Target, a DUF4309 domain-containing protein from Bacillaceae: MKMKQRLSKAAAAATITGIAAFGFAPVAQFDTPAHAATSQETNSQSQTAVKNINEIYNAAVKGEVPRLTADFKIGKTLRQDVRNQFGPPPEGSSNNFDYYHAEMGHPGYAFGYDQNNVVNEIRYFGTNVERQTNLGSITQANLKKELGQPNFTGKVKGDGTTQTKYTYHAGAYDLEFIFDDTKTLNHVNLVEKP

Starting nanobody binder, numbered sequentially along its chain: AVQLQASGGGFVQPGGSLRLSCAASGFTVSKYNIGWFRQAPGKEREFVSAIGYVIEGTYYADSVKGRFTISRDNSKNTVYLQMNSLRAEDTATYYCAAGKRFLESSEESYSYWGQGTQVTVSS

Backbone model:
């Protein structure tokens, strides 16, 4: 039997039982767990977020994502080049994307391709285990504190949910931070500028 | 010629420590995935640990996580496996290997293999 290591997040249902719909109006918002948790961020947690945000951004300016040292270049690398080094993608690949899922402390990546099978997008999913040491350290608040206001903000559709996208210009590229509806960072995308 | 020399094996009591070395010649270890595998008598060779080049990082089999630490000294062109809290189950011939393919835990990703060094954990 496989042991799942899926981390369960606390459901938002707690705010419902706390009668948030009745009297937890803005006056009581300082009592919400999310705001209290944000206001009590430790030095170690803040340093981890700063380190990870800057690692992602500094890589993005070079057209790279964290930990991937393969000589892949957006706008030049072919799908065949990716597959020659990474092997055939596991299940979940599509006509436009190859997915390489996180496992064993190995971060997850995806590669998006244009109609000529040239890489035009790289996605970085971080690791599933110990996620607080990588993407789980990044919140909307600490991202804005470190990089400032995003150049663009938008909504995107995820698997049955709406996600928030913060877009930052990063050299010749755009760096997109994709947040779940619980405001946790799901992944980042590195894309060619339009 | 490309060569890998594994060394540092020996006899040790349970709970003891050993440090294995994988010295390379003919190539630069920082430009390769360097992995450690082990084989006990009558068993298939299994992944132990790797230091990755293609996907930068350190990787460990679940059975050794928290007890073994892999590291690299580029000035000596050598990779080390520090083995702490050794158990009888760690008894095996340990091999180091180098490769440039994705998936550091797969033997198929490694093109160059060193001679084994014996580790024996016994009272």
């Amino acid at each position: 039997m496989k042991m799942k290591q899926r981390l369960s997040k606390a459901a938002a249902a707690a705010t419902i039982t706390g009668i948030a719909a009745f009297g937890f109006a803005p006056v009581a918002q300082f009592d919400t767990p999310a705001h209290a948790a944000t206001s009590q961020e430790t030095n170690s947690q803040s340093q981890t977020a700063v380190k990870n945000i800057n690692e992602i951004y500094n890589a993005a300016v070079k057209g790279e994502v964290p930990r991937l040292t393969a000589d892949f270049k957006i706008g030049k690398t072919l799908r065949q080049d990716v597959r020659n080094q990474f092997g055939p993608p596991p299940e979940g690949s599509s006509n436009n994307f190859d997915y390489y899922h996180a496992e064993m402390g190995h971060p997850g990546y995806a590669f998006g391709y244009d109609q000529n099978n040239v890489v035009n997008e790289i996605r970085y999913f971080g690791t599933n285990v110990e996620r607080q040491t990588n993407l789980g350290s990044i919140t909307q608040a600490n991202l804005k504190k470190e990089l400032g206001q995003p150049n663009f903000t938008g909504k995107v559709k995820g698997d049955g949910t709406t996600q928030t996208k913060y877009t930052y210009h990063a050299g010749a590229y755009d760096l997109e931070f994709i947040f779940d509806d619980t405001k946790t960072l799901n992944h980042v995308n590195l894309v060619e500028k339009p | 010629a490309v060569q890998l020399q594994a060394s540092g094996g020996g006899f040790v009591q349970p709970g003891g420590s050993l440090r294995l070395s994988c010295a390379a010649s003919g190539f630069t270890v920082s430009k390769y995935n360097i992995g450690w595998f082990r084989q006990a008598p009558g068993k298939e060779r299994e992944f132990v640990s790797a230091i990755g080049y293609v996907i930068e990082g350190t990787y460990y089999a679940d059975s050794v996580k928290g007890r073994f630490t892999i590291s690299r000294d580029n000035s000596k062109n050598t990779v080390y496996l520090q083995m702490n809290s050794l158990r009888a189950e760690d008894t095996a011939t340990y091999y180091c290997a180098a490769g440039k393919r994705f998936l550091e835990s797969s033997e198929e990703s490694y093109s160059y293999w060193g001679q084994g060094t014996q580790v024996t954990v016994s009272s």

All structures and binding changes here are computed predictions, not measurements.

Problem: What is the net effect on binding when the starting design takes the edit Y59Q?

Solution: A predicted gain, making this the best design so far. In CDR2, tyrosine hydrogen-bonds to target R67 and rests against H106. Glutamine instead hydrogen-bonds to target H106 and the M104 backbone, while binder E104 also gains a bond to H106. These polar links may account for the gain.

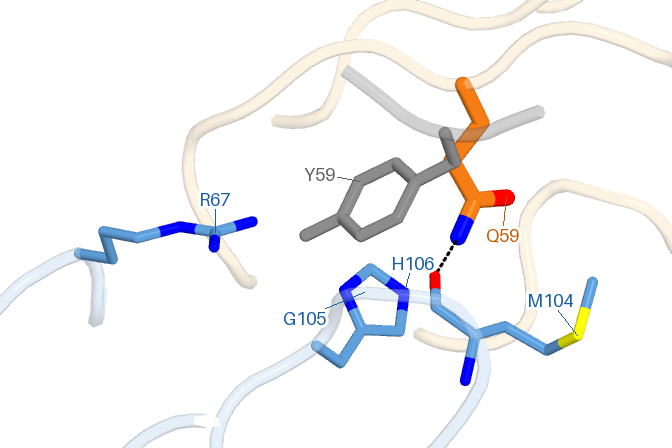
Y59Q, with the old side chain gray, the new one orange, and target R67, M104, G105 and H106 blue. Each close-up shows one of several predicted models, with close polar atoms joined by dashes; the description keeps to bonds found in a majority of the models.

Problem: Is E56W affinity-enhancing, affinity-reducing or affinity-neutral?

Solution: Strongly affinity-reducing in the prediction, so it is dropped. E56 in CDR2 lies against target R67 and forms backbone hydrogen bonds with it. With tryptophan, the binder cannot be placed reliably, perhaps because the bulky ring disturbs this close pairing.

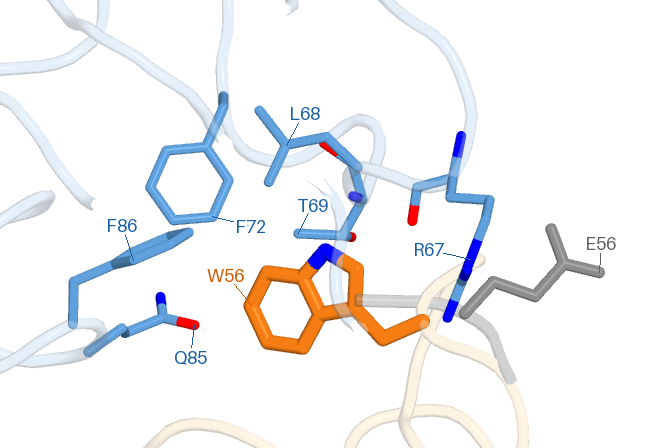
E56W laid onto the earlier pose, near target R67, L68 and T69.

Problem: Does L103F/E104V sacrifice binding strength?

Solution: No, predicted strength improves, and both CDR3 edits carry forward. Binder L103 only grazes target E103, whereas phenylalanine reaches target P90, Y100 and H101, whose rings plausibly suit an aromatic partner. Binder V104 replaces a hydrogen bond to target H106 with nonpolar contact. This variant alone cannot divide the credit.

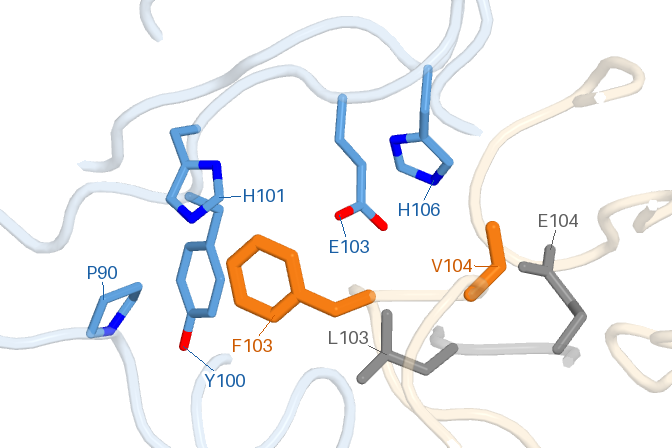
L103F/E104V with target P90, Y100, H101, E103 and H106.

Problem: Would Q59E/F103I count as affinity-maturing?

Solution: No, it sharply erodes predicted affinity and is set aside. Beforehand, binder Q59 touches target M104 and H106, and binder F103 meets target P90, Y100 and H101. Afterward, no convincing complex emerges. The added charge, the lost ring or both could be responsible.

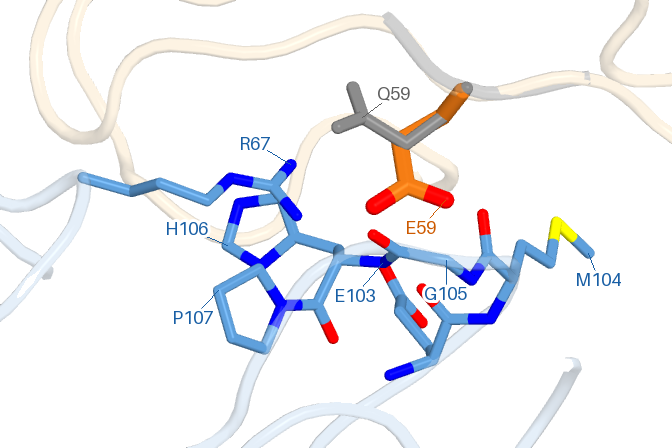
Q59E laid onto the earlier pose, near target R67, M104 and H106.

Problem: Suppose I55H/T58Q is introduced. What happens to binding?

Solution: It is expected to weaken greatly, so neither edit stays. In CDR2, I55 nestles among target L68, H106, P107 and Y109, while binder T58 only brushes target R67. The variant has no dependable pose. Polar histidine may fit poorly where isoleucine sits, though its effect is not isolated.

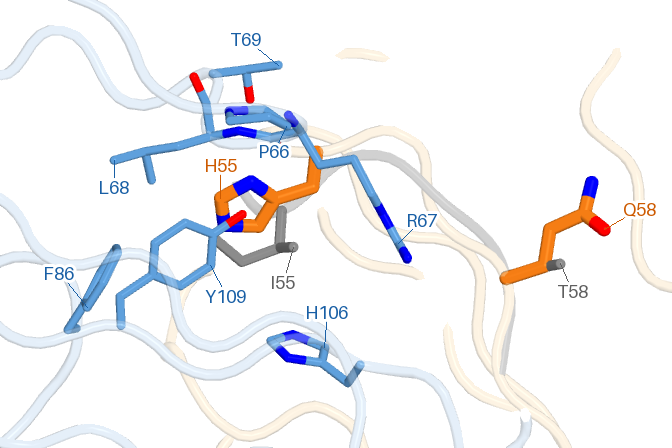
I55H/T58Q laid onto the earlier pose, near target R67, L68, H106 and Y109.

Problem: Say I55V is built into the binder. Gain, loss or no real change?

Solution: A gain in modelled binding, and the edit is kept. Valine retains the contacts with target H106, P107 and Y109 and touches R67 in place of L68, although binder S105 loses a backbone hydrogen bond to target E103. A smaller hydrophobic side chain may sit more comfortably here.

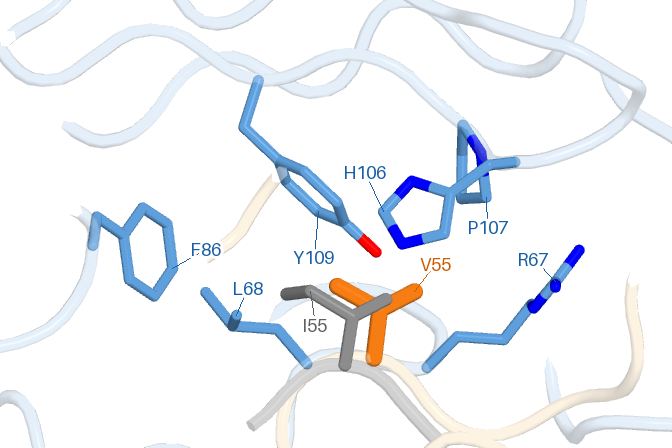
I55V with target R67, L68, H106, P107 and Y109.

Problem: What is the net effect of F103L on the best design so far?

Solution: A large predicted loss of binding, so phenylalanine stays. Leucine gives up target P90, Y100 and H101 and scarcely reaches target E103. This single reversal shows that binder F103 matters in its own right, probably because its broad ring covers a surface that leucine cannot.

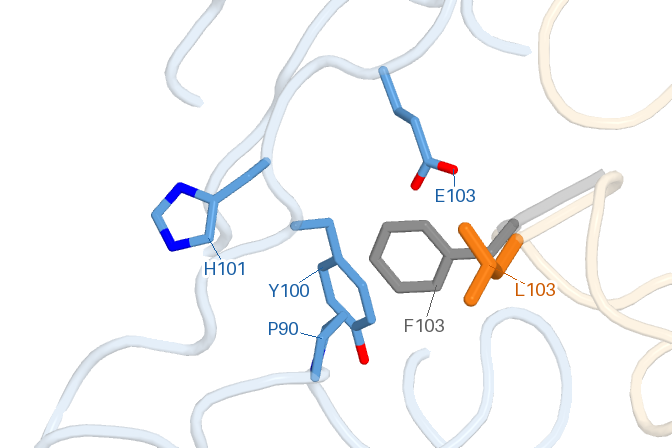
F103L with target P90, Y100, H101 and E103.

Problem: How would you categorise V55D/R101I: enhancing, reducing or neutral for affinity?

Solution: Predicted affinity is greatly reduced, and the pair is discarded. Binder V55 contacts target R67, H106, P107 and Y109, and R101 in CDR3 leans on target F86 and G87. The edited binder finds no clear placement. Burying a charge at position 55 is a plausible cause, but either edit could contribute.

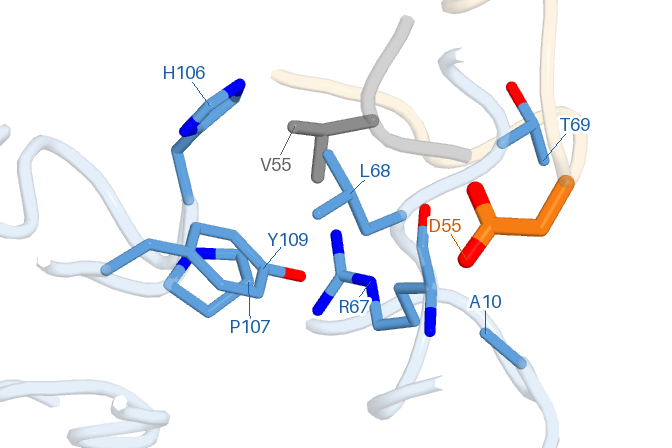
V55D laid onto the earlier pose, near target R67, H106, P107 and Y109.

Problem: Does V54I/E56P give up binding strength?

Solution: Yes, modelled strength falls, and neither edit is kept. Isoleucine preserves valine's backbone bonds to target T69 and its contact with F86. Proline, which has no amide hydrogen, loses the backbone-to-backbone bond with target R67, and binder K65 loses its salt bridge to target E130. Either loss may matter.

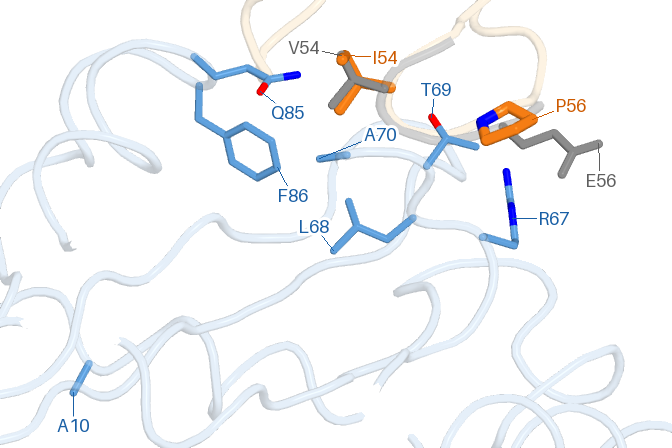
V54I/E56P with target R67, T69 and F86.

Problem: Would G57F/V104P mature the binder's affinity?

Solution: No, computed affinity declines, so the pair is left behind. Binder G57 and V104 hardly engage the target. Both replacements settle against target H106, while binder Q59 loses its contact there. Crowding around that histidine is possible, but the contacts do not clearly explain the result.

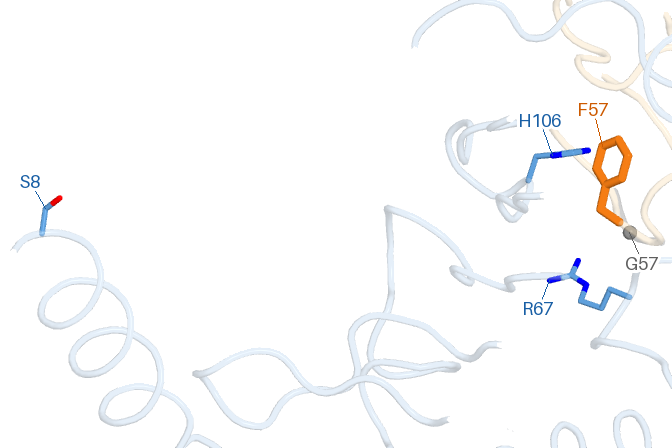
G57F with target S8, R67 and H106.

Problem: Suppose the binder receives F102P. How does binding respond?

Solution: It is predicted to weaken severely, and F102 is retained. This CDR3 residue bonds backbone to backbone with target F86 and sets its ring among target F86, Y100, H106 and Y109. Proline yields no trustworthy complex, likely because it removes the ring and constrains the loop.

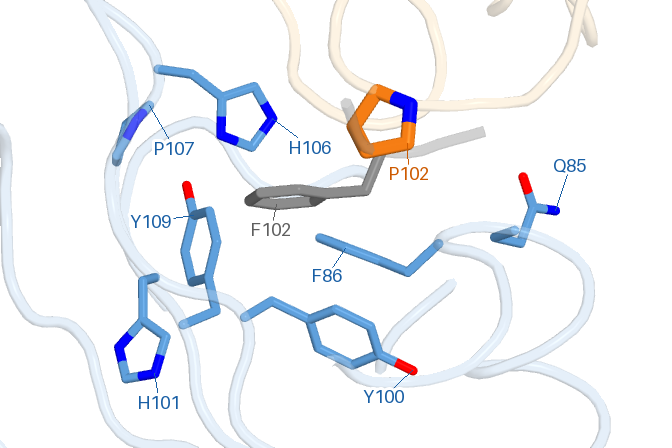
F102P with target F86, Y100, H106 and Y109.

Problem: Say V55D is made alone. Gain, loss or no real change?

Solution: A large loss in predicted binding, so valine stays. Its contacts with target R67, H106, P107 and Y109 give way to an uncertain pose. Aspartate is thus damaging even without R101I, presumably because shielding its charge from water costs more than nearby target R67 can repay.

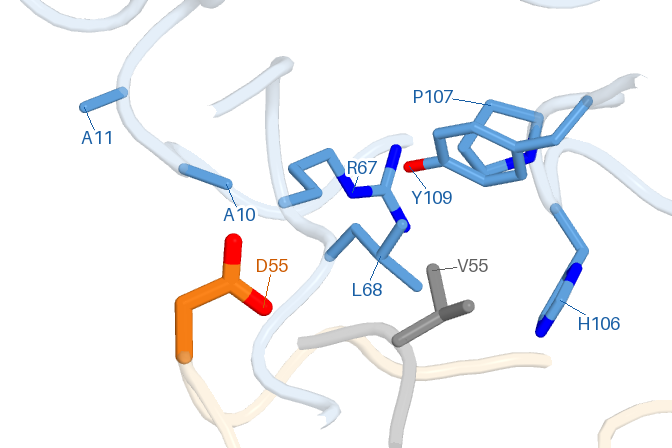
V55D laid onto the earlier pose, beside target R67, L68, H106, P107 and Y109.

Problem: What net effect does T58N have on binding?

Solution: Essentially none is predicted, and the best design so far keeps T58. Neither threonine nor asparagine at this CDR2 position makes lasting contact with the target, which fits the flat result.

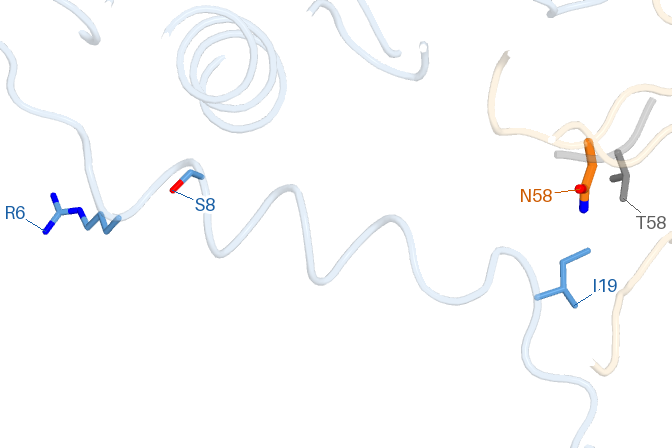
T58N with target R6, S8 and I19.

Problem: Is V54P/S105R best classed as affinity-enhancing, affinity-reducing or affinity-neutral?

Solution: Heavily affinity-reducing as modelled, so both edits are dropped. Binder V54 makes backbone bonds with target T69 and touches F86, while binder S105 hydrogen-bonds to target E103. The variant has no reliable binding arrangement. Proline could break the backbone pairing, or arginine could be too large despite its complementary charge.

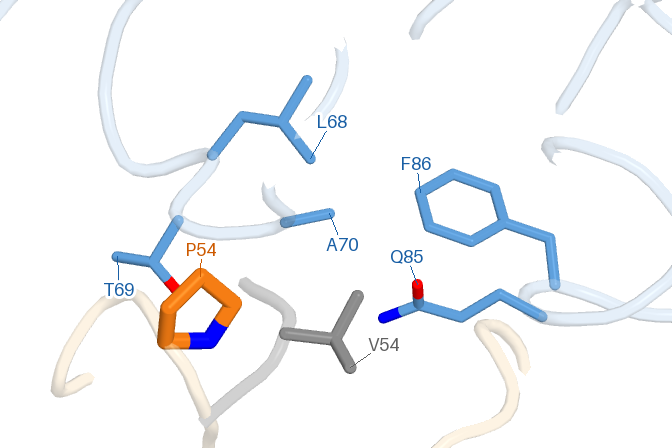
V54P laid onto the earlier pose, near target T69, Q85 and F86.

Problem: Is binding strength sacrificed with G57P/F103M?

Solution: Yes, predicted strength drops steeply, and the pair is not kept. Binder G57 only skims target R67, whereas binder F103 lies against target P90, Y100 and H101. With both replaced, the pose is unresolved. Methionine lacks a flat ring and proline restricts a backbone that glycine leaves flexible, so either may be at fault.

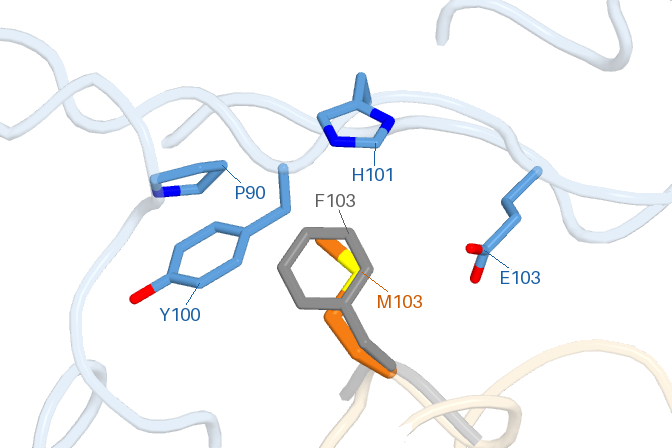
F103M laid onto the earlier pose, near target P90, Y100 and H101.

Problem: Would E56T/Q59Y be considered affinity-maturing?

Solution: Yes, predicted affinity rises greatly, giving a new best design so far. Threonine keeps the backbone bonds to target R67 without glutamate's packing on R67 and T69. Where glutamine touches only target H106, tyrosine adds G105 and a hydrogen bond to R67. Binder Y53 also gains packing against target T69. Since removing Y59 helps in the starting design, either its value depends on its surroundings or T56 drives this gain.

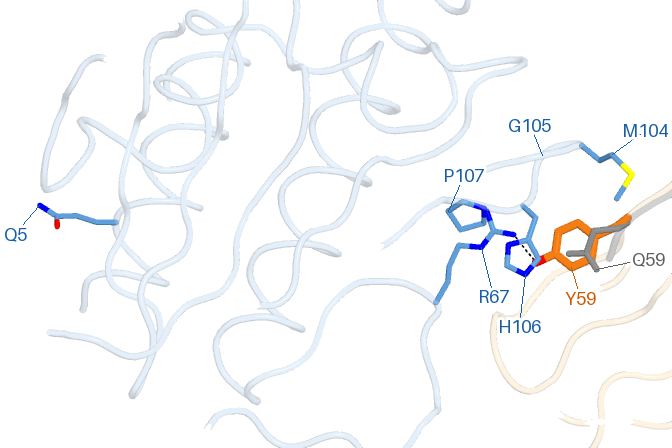
Q59Y with target R67, M104, G105 and H106.

Problem: Suppose T56E/F103D is introduced. What becomes of binding?

Solution: It is expected to weaken greatly, and neither edit carries forward. Glutamate preserves the backbone bonds to target R67. Aspartate abandons target P90, Y100 and H101 and puts a negative charge beside target E103. Lost packing and repulsion are likely causes, though losing T56 may also count.

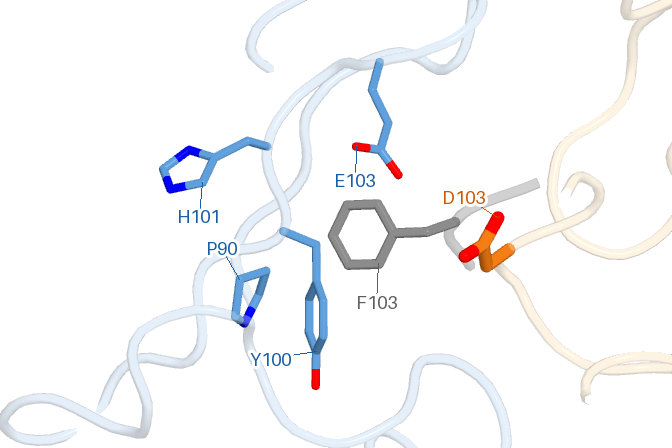
F103D with target P90, Y100, H101 and E103.

The best design overall carries I55V/E56T/L103F/E104V, has a confidently modelled interface and is predicted to bind far better than the start: AVQLQASGGGFVQPGGSLRLSCAASGFTVSKYNIGWFRQAPGKEREFVSAIGYVVTGTYYADSVKGRFTISRDNSKNTVYLQMNSLRAEDTATYYCAAGKRFFVSSEESYSYWGQGTQVTVSS

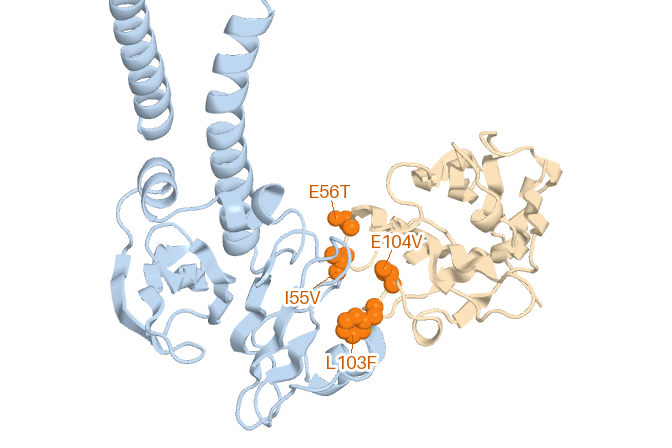
The final complex, with the target pale blue, the binder pale orange and side chains that differ from the start as orange spheres.

Against this target, the predictions favor two aromatic anchors in CDR3: F102 among target F86, Y100, H106 and Y109, and F103 against target P90, Y100 and H101. In CDR2, they favor a small hydrophobic valine at 55, flanked by V54 and T56 pairing their backbones with target T69 and R67. Binder Y59 does well alongside T56, bridging target R67 and H106, while binder position 58 tolerates asparagine. Supporting contacts join binder F47, K65, R101, V104 and S105 to target M104, E130, F86, H106 and E103, respectively.

The predictions argue against aspartate at binder position 55, tryptophan at 56, proline at 102 and leucine at 103. Prolines in CDR2, histidine at 55 and the other nonaromatic residues tried at 103 also look unfavorable, although that evidence comes only from paired edits.